Scientist: The starting design is a 118-residue nanobody against a uracil DNA glycosylase superfamily protein from Gammaproteobacteria.

The target sequence is: MTKAASEQVTSVGYLGAARPRLALYLPHRPNGLAQLARAPSSQELVAANSNHWRKIVTLLSKVTSPDADDWRSFRDEELFLQTALCFAPALSHTALWHWIGGKDNLKRFSTLNHHAQPLPDCPTVSIDPDRHLLLTPYPDYRQLSNSVVENIRTALGQHGFYRQ

The starting nanobody is: ELQLVESGGGLVQAGGSLTVSCAASGRISSYKAVGWSRQAPGKERELVAVILSSGKIYYADTVKGRFTISRDNAKNTLYLQMNSLKPEDTAMYYCAAGNSFDSDGDYWGQGTQVTVSG

Numbering runs sequentially along each chain, with no antibody scheme. How does the nanobody sit?

Colleague: Its CDR2 and CDR3 loops rest on a mostly helical patch. In CDR2, L52, K56 and Y58 gather around target E44, while V50 joins framework L47 against target A48. In CDR3, F101 lies on target Q43 and A47, D102 reaches target R54 and R75, and D104 meets target N51. All structures here come from modelling, and the binding effects are predicted from them, not measured.

Scientist: Binder A33, in CDR1, only grazes target A47. Is the A33->R variant predicted to be the better binder?

Colleague: Yes, predicted better, and it becomes the baseline. The arginine rests against target A47 and hydrogen-bonds to its backbone, while binder F101 gains contact with target V46 and R75. These additions apparently outweigh having a positive charge near target R54.

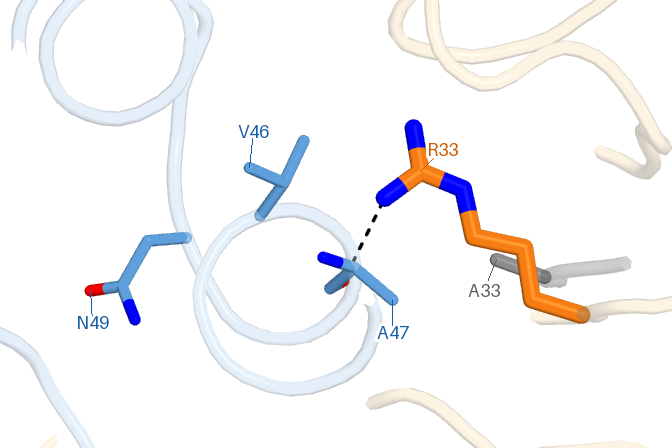
A33->R beside target V46, A47 and N49, with the old side chain gray, the new one orange and target residues blue. The close-ups each come from a single predicted structure, whose polar contacts are dashed; the text follows the consensus of the predictions, so the two can differ.

Scientist: In CDR2, V50 lightly touches target A47 and A48, and the backbone of I57 hydrogen-bonds to target Q35. Would you expect V50->Q with I57->L to loosen the hold?

Colleague: Yes, the predicted hold loosens greatly, and no reliable bound arrangement emerges. A longer, polar glutamine may fit poorly against two alanines, but either swap could be responsible.

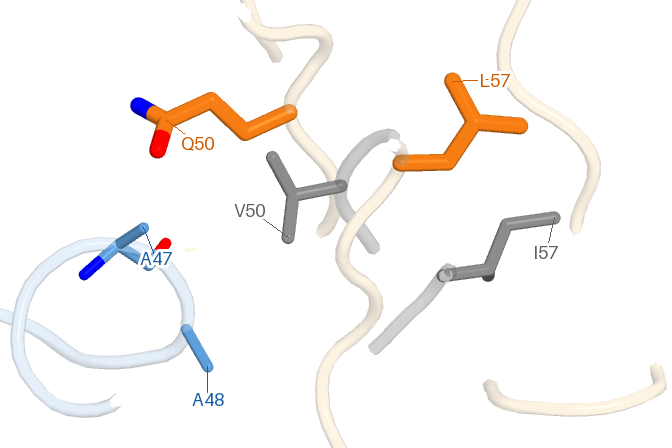
V50->Q and I57->L, with target A47 and A48.

Scientist: Binder R33 bonds to the backbone of target A47, and binder D104 now forms a salt bridge with target R54. So if I introduce R33->T and D104->W, does binding go down?

Colleague: No, predicted binding holds about steady, so the baseline stays. Threonine only brushes target A47, but tryptophan leans on target S50, and binder F101 and D102 shift their contacts. The new packing may offset the lost polar bonds.

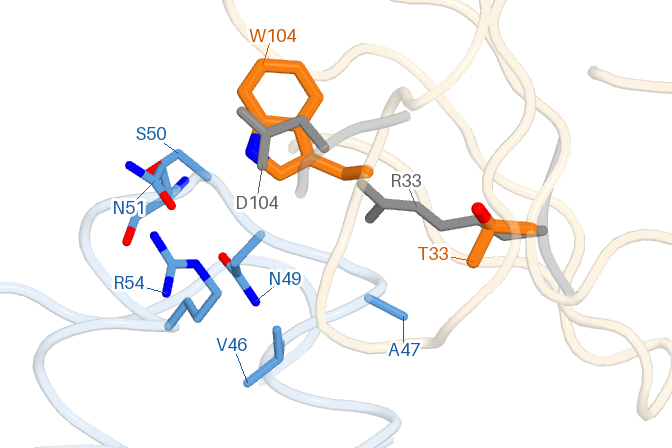
R33->T and D104->W, with target A47, S50, N51 and R54.

Scientist: Binder Y58 lies against target Q35, L36 and A48 and hydrogen-bonds to target E44. What is the net effect of Y58->M?

Colleague: A large predicted loss in binding, with no dependable placement of the nanobody. This swap comes alone, so it suggests that a flexible chain cannot replace the broad, rigid ring.

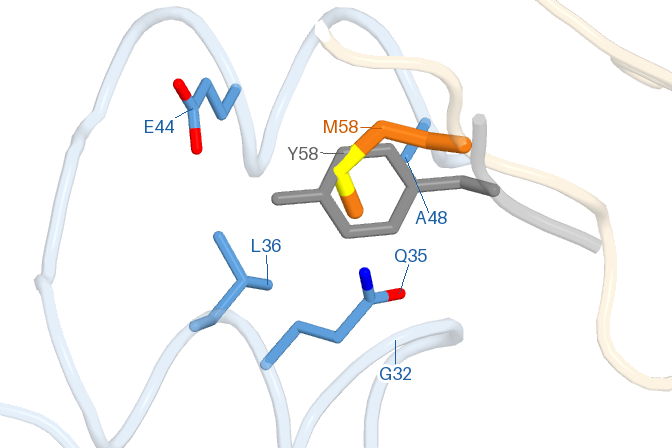
Y58->M among target Q35, L36, E44 and A48.

Scientist: In CDR3, D104 pairs with target R54, while G105 has no steady partner. Is binding preserved with D104->E and G105->Y?

Colleague: Preserved and improved, in the prediction, and both swaps enter the baseline. The contacts don't explain it. Glutamate only skims target N51 and tyrosine target A47, while the salt bridge disappears, binder R33 lets go of target A47, and binder F101 leaves target R75.

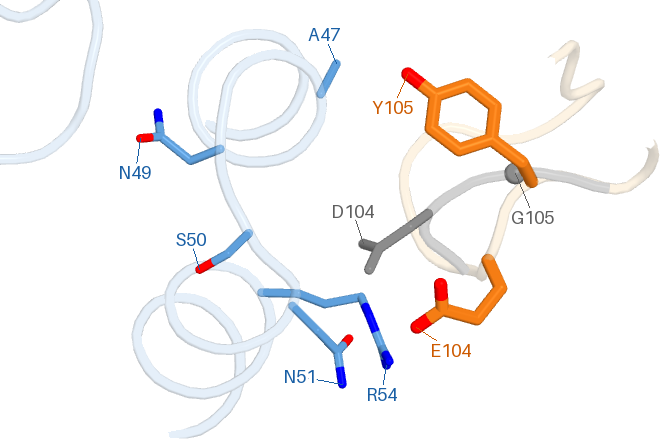
D104->E and G105->Y, with target A47, N51 and R54.

Scientist: Binder Y58 spans target Q35, L36, E44 and A48, and binder F101 covers target Q43 and A47. Is a variant with Y58->L and F101->L predicted to bind better?

Colleague: No, predicted far worse, and its position on the target is uncertain. Two rings go at once, though the methionine result makes position 58 the likelier cause.

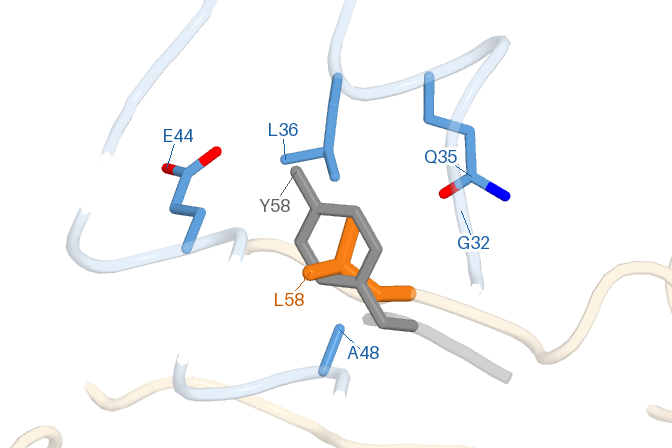
Y58->L, with target Q35, L36, E44 and A48.

Scientist: Binder F101 still covers target Q43 and A47, and binder S103 just reaches target R54. Would you expect F101->L with S103->D to loosen the hold?

Colleague: No, the modelled hold tightens, and both are carried forward. Leucine keeps the ring's partners, while binder D102 settles against target Q43 and V46, near the like charge of target D76. The new aspartate hardly touches target R54, though its charge may help from a distance. Neither swap can take sole credit, but leucine is evidently tolerated at 101.

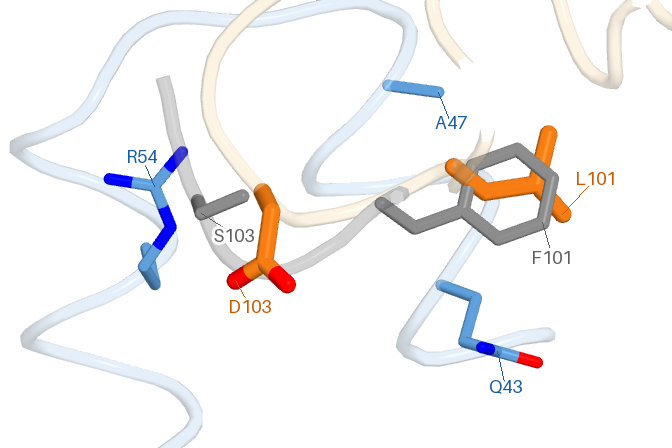
F101->L and S103->D, with target Q43, A47 and R54.

Scientist: Binder I57 bonds through its backbone to target Q35, and binder Y58 has its ring contacts and its hydrogen bond to target E44. If I introduce I57->V and Y58->F, does binding drop?

Colleague: No, it is predicted to stay about level, and the baseline is unchanged. Valine keeps the backbone bond. Phenylalanine loses target E44 but still covers target Q35, L36 and A48, which suggests that the ring matters more than the hydroxyl.

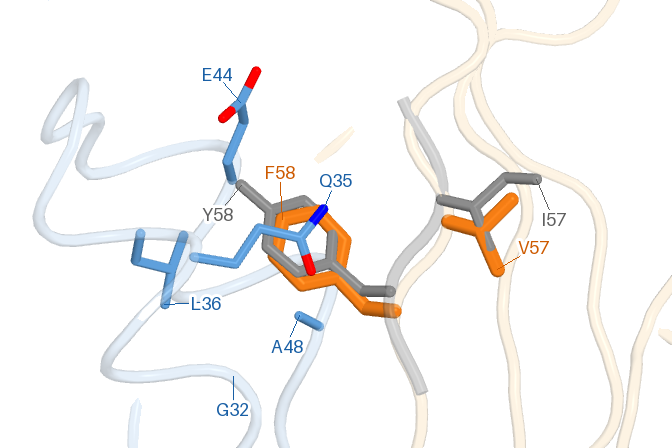
I57->V and Y58->F, with target Q35, L36, E44 and A48.

Scientist: With binder Y58 on that same patch and binder D103 at the edge of target R54, what is the net effect of Y58->N and D103->Y?

Colleague: A heavy net loss in computed binding, with no trustworthy pose. Small, polar asparagine probably cannot cover the ring's patch, although the swap at 103 may contribute.

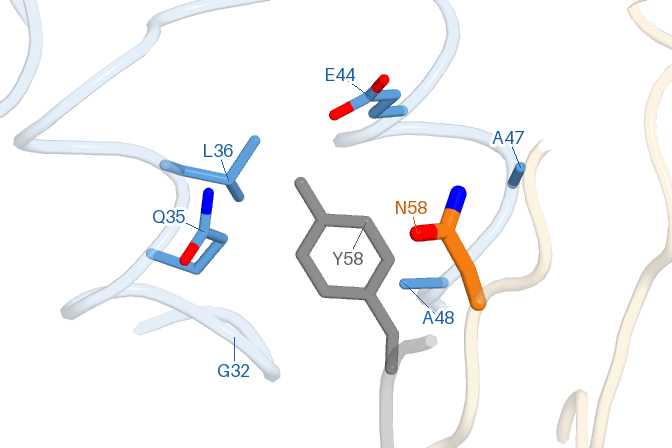
Y58->N, with target Q35, L36, E44, A47 and A48.

Scientist: Binder E104 makes only glancing contact with target R54. Is binding preserved in the E104->R variant?

Colleague: No, predicted binding is sharply reduced. The arginine finds no stable partner, and binder D102 slips off target Q43. Repulsion from target R54 is a plausible cause, since charges interact even without close contact.

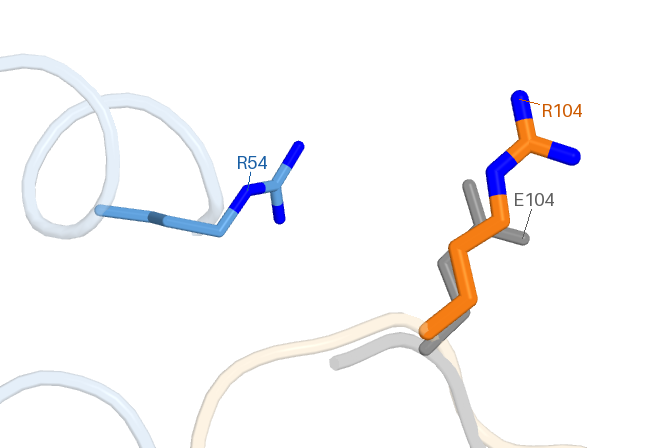
E104->R, with target R54.

Scientist: Binder D102 touches target Q43 and V46 and bonds through its backbone to target R54, but sits near the acidic target D76. Binder E104 still grazes target R54. Is D102->I with E104->D predicted to be better?

Colleague: Yes, predicted better, and this is the new baseline. Isoleucine keeps that packing and the backbone bond, and adds packing against target R54 and R75. Aspartate, the starting residue at 104, regains its salt bridge with target R54. Less repulsion, fuller packing and the bridge could all contribute.

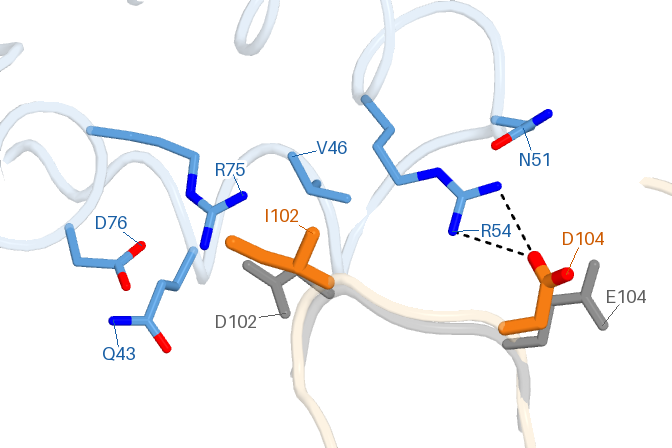
D102->I and E104->D, with target Q43, V46, R54, R75 and D76.

Scientist: Binder K56 forms a salt bridge with target E44. Binder L101 rests on target Q43 and A47, with a backbone-to-backbone hydrogen bond to the latter. Would you expect K56->R and L101->S to loosen the hold?

Colleague: Yes, it is expected to loosen severely, and the nanobody has no convincing placement. Serine probably gives up leucine's nonpolar packing, but its effect can't be separated from the arginine's.

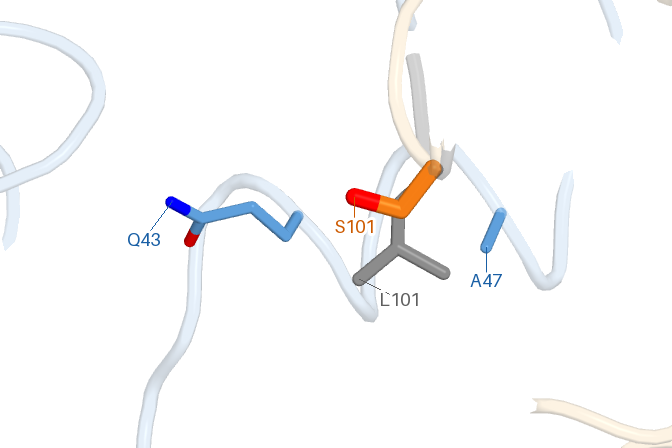
L101->S, with target Q43 and A47.

Scientist: Binder I102 lies among target Q43, V46, R54 and R75, while binder D103 brushes target R54. If I introduce I102->Y and D103->Y, does binding go down?

Colleague: No, computed binding is about the same, so neither is kept. Binder Y102 reaches target S42 and hydrogen-bonds to target R75 and D76, and binder Y103 lies against target R54. Binder D104 loses its salt bridge, however, so gains and losses may cancel. Tolerance of tyrosine at 103 also points to Y58->N as the main trouble in that earlier pair.

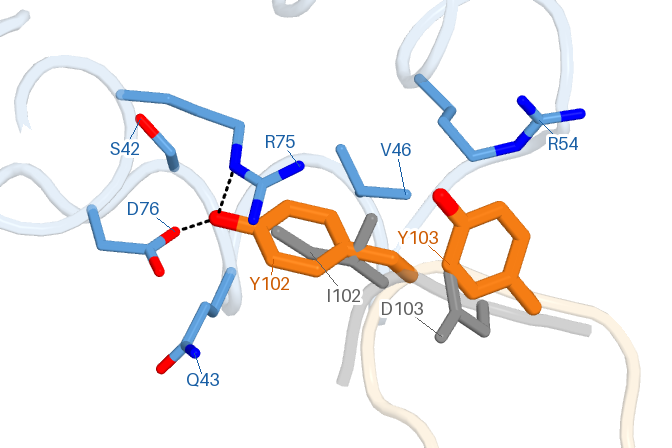
I102->Y and D103->Y, with target S42, Q43, V46, R54, R75 and D76.

Scientist: The baseline has K56 paired with target E44, and I102 against target R54, R75 and their neighbours. What is the net effect of K56->Y with I102->H?

Colleague: A large predicted loss, with no pose firm enough to read contacts from. Tyrosine cannot supply lysine's positive charge, and histidine may pack less well than isoleucine. Either could matter.

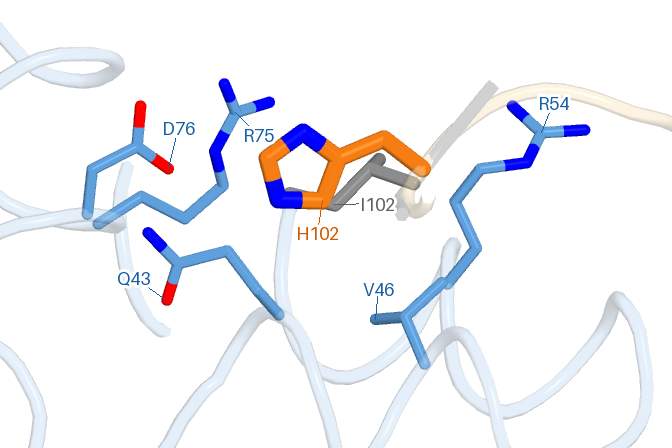
I102->H, with target Q43, V46, R54, R75 and D76.

Scientist: Binder L52 leans on target E44, and binder I102 touches those two target arginines. Is binding preserved with L52->K and I102->K?

Colleague: No, it is predicted to fall steeply, and the bound arrangement is unresolved. Lysine at 102 may be repelled by the arginines despite the nearby target D76, but the swap at 52 could also hurt.

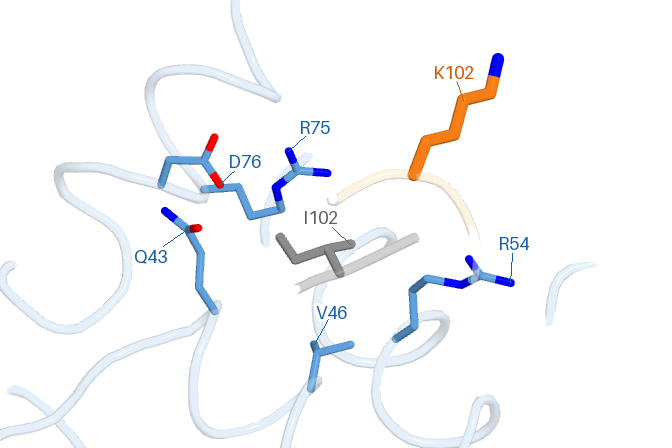
I102->K laid onto the baseline's pose, with target Q43, V46, R54, R75 and D76.

Scientist: Take binder K56, bridged to target E44, and binder L101, on target Q43 and A47. Is K56->R with L101->V predicted to be the better binder?

Colleague: No, predicted far worse. Arginine keeps the salt bridge, whereas valine retains only target Q43, losing both the packing and the backbone bond with target A47. That suggests the shorter, beta-branched side chain fits poorly, though it doesn't clear the arginine.

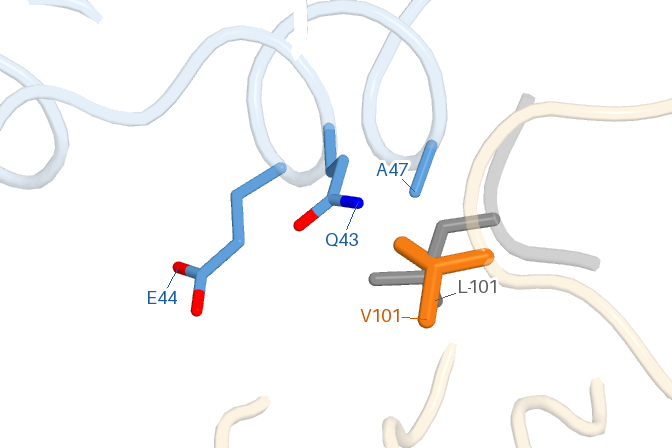
L101->V, with target Q43, E44 and A47.

Scientist: Binder K56 again has target E44, and binder I102 has target Q43, V46, R54 and R75. Would you expect K56->N with I102->H to loosen the hold?

Colleague: Yes, the predicted hold loosens. Binder N56 and S54 hydrogen-bond to target E44, but the salt bridge is gone. Histidine bonds to target R75 yet stops packing against target V46 and R54, and binder L101 loses its backbone bond. The new hydrogen bonds seem insufficient to repay those losses.

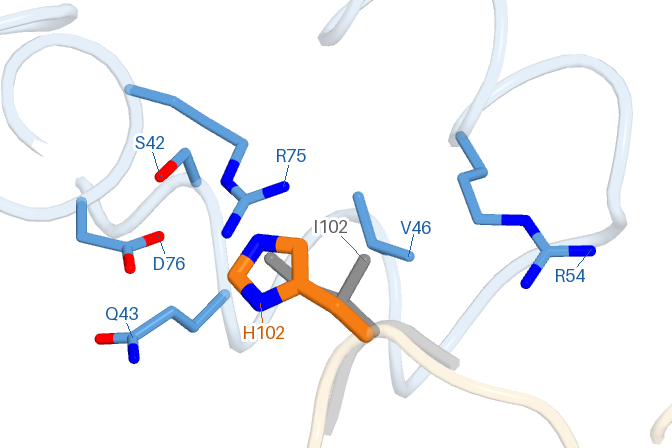
I102->H, with target S42, Q43, V46, R54, R75 and D76.

Scientist: Which design comes out best overall?

Colleague: The baseline formed by D102->I with E104->D. Relative to the start it carries A33->R, F101->L, D102->I, S103->D and G105->Y. It is predicted to bind far better, with a confidently modelled interface in which framework D61 also hydrogen-bonds to target N31 and G32.

Its sequence is: ELQLVESGGGLVQAGGSLTVSCAASGRISSYKRVGWSRQAPGKERELVAVILSSGKIYYADTVKGRFTISRDNAKNTLYLQMNSLKPEDTAMYYCAAGNSLIDDYDYWGQGTQVTVSG

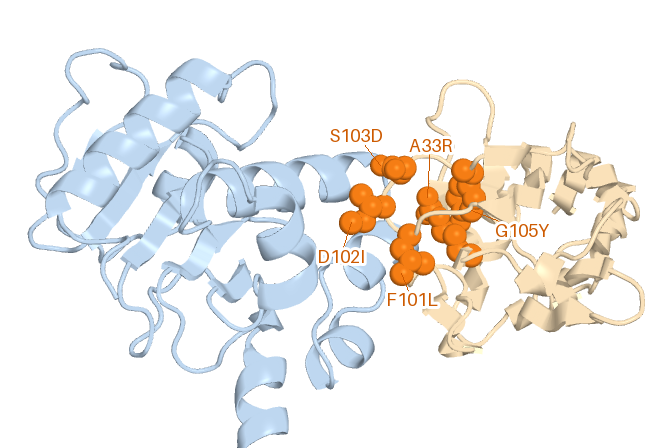
The whole final complex, with the target pale blue, the binder pale orange and side chains that differ from the start as orange spheres.

Scientist: So what does this target want from a binder?

Colleague: In CDR2, the predictions favor an aromatic ring at 58, tyrosine or phenylalanine, across target Q35, L36 and A48. They also favor keeping lysine at 56 and leucine at 52 against target E44, though that evidence comes from paired swaps.

In CDR3, they favor leucine or phenylalanine at 101 to cover target Q43 and A47, and a bulky, uncharged residue such as isoleucine or tyrosine at 102, against target Q43, V46 and R75. Aspartate at 104 suits target R54, although its salt bridge is dispensable in some variants. In CDR1, arginine does better than alanine at 33, even if its contacts don't always persist.

The clearest things to avoid are losing the ring at 58 and putting arginine at 104. Paired swaps also argue, less directly, against glutamine at 50, short side chains at 101, and histidine or lysine at 102.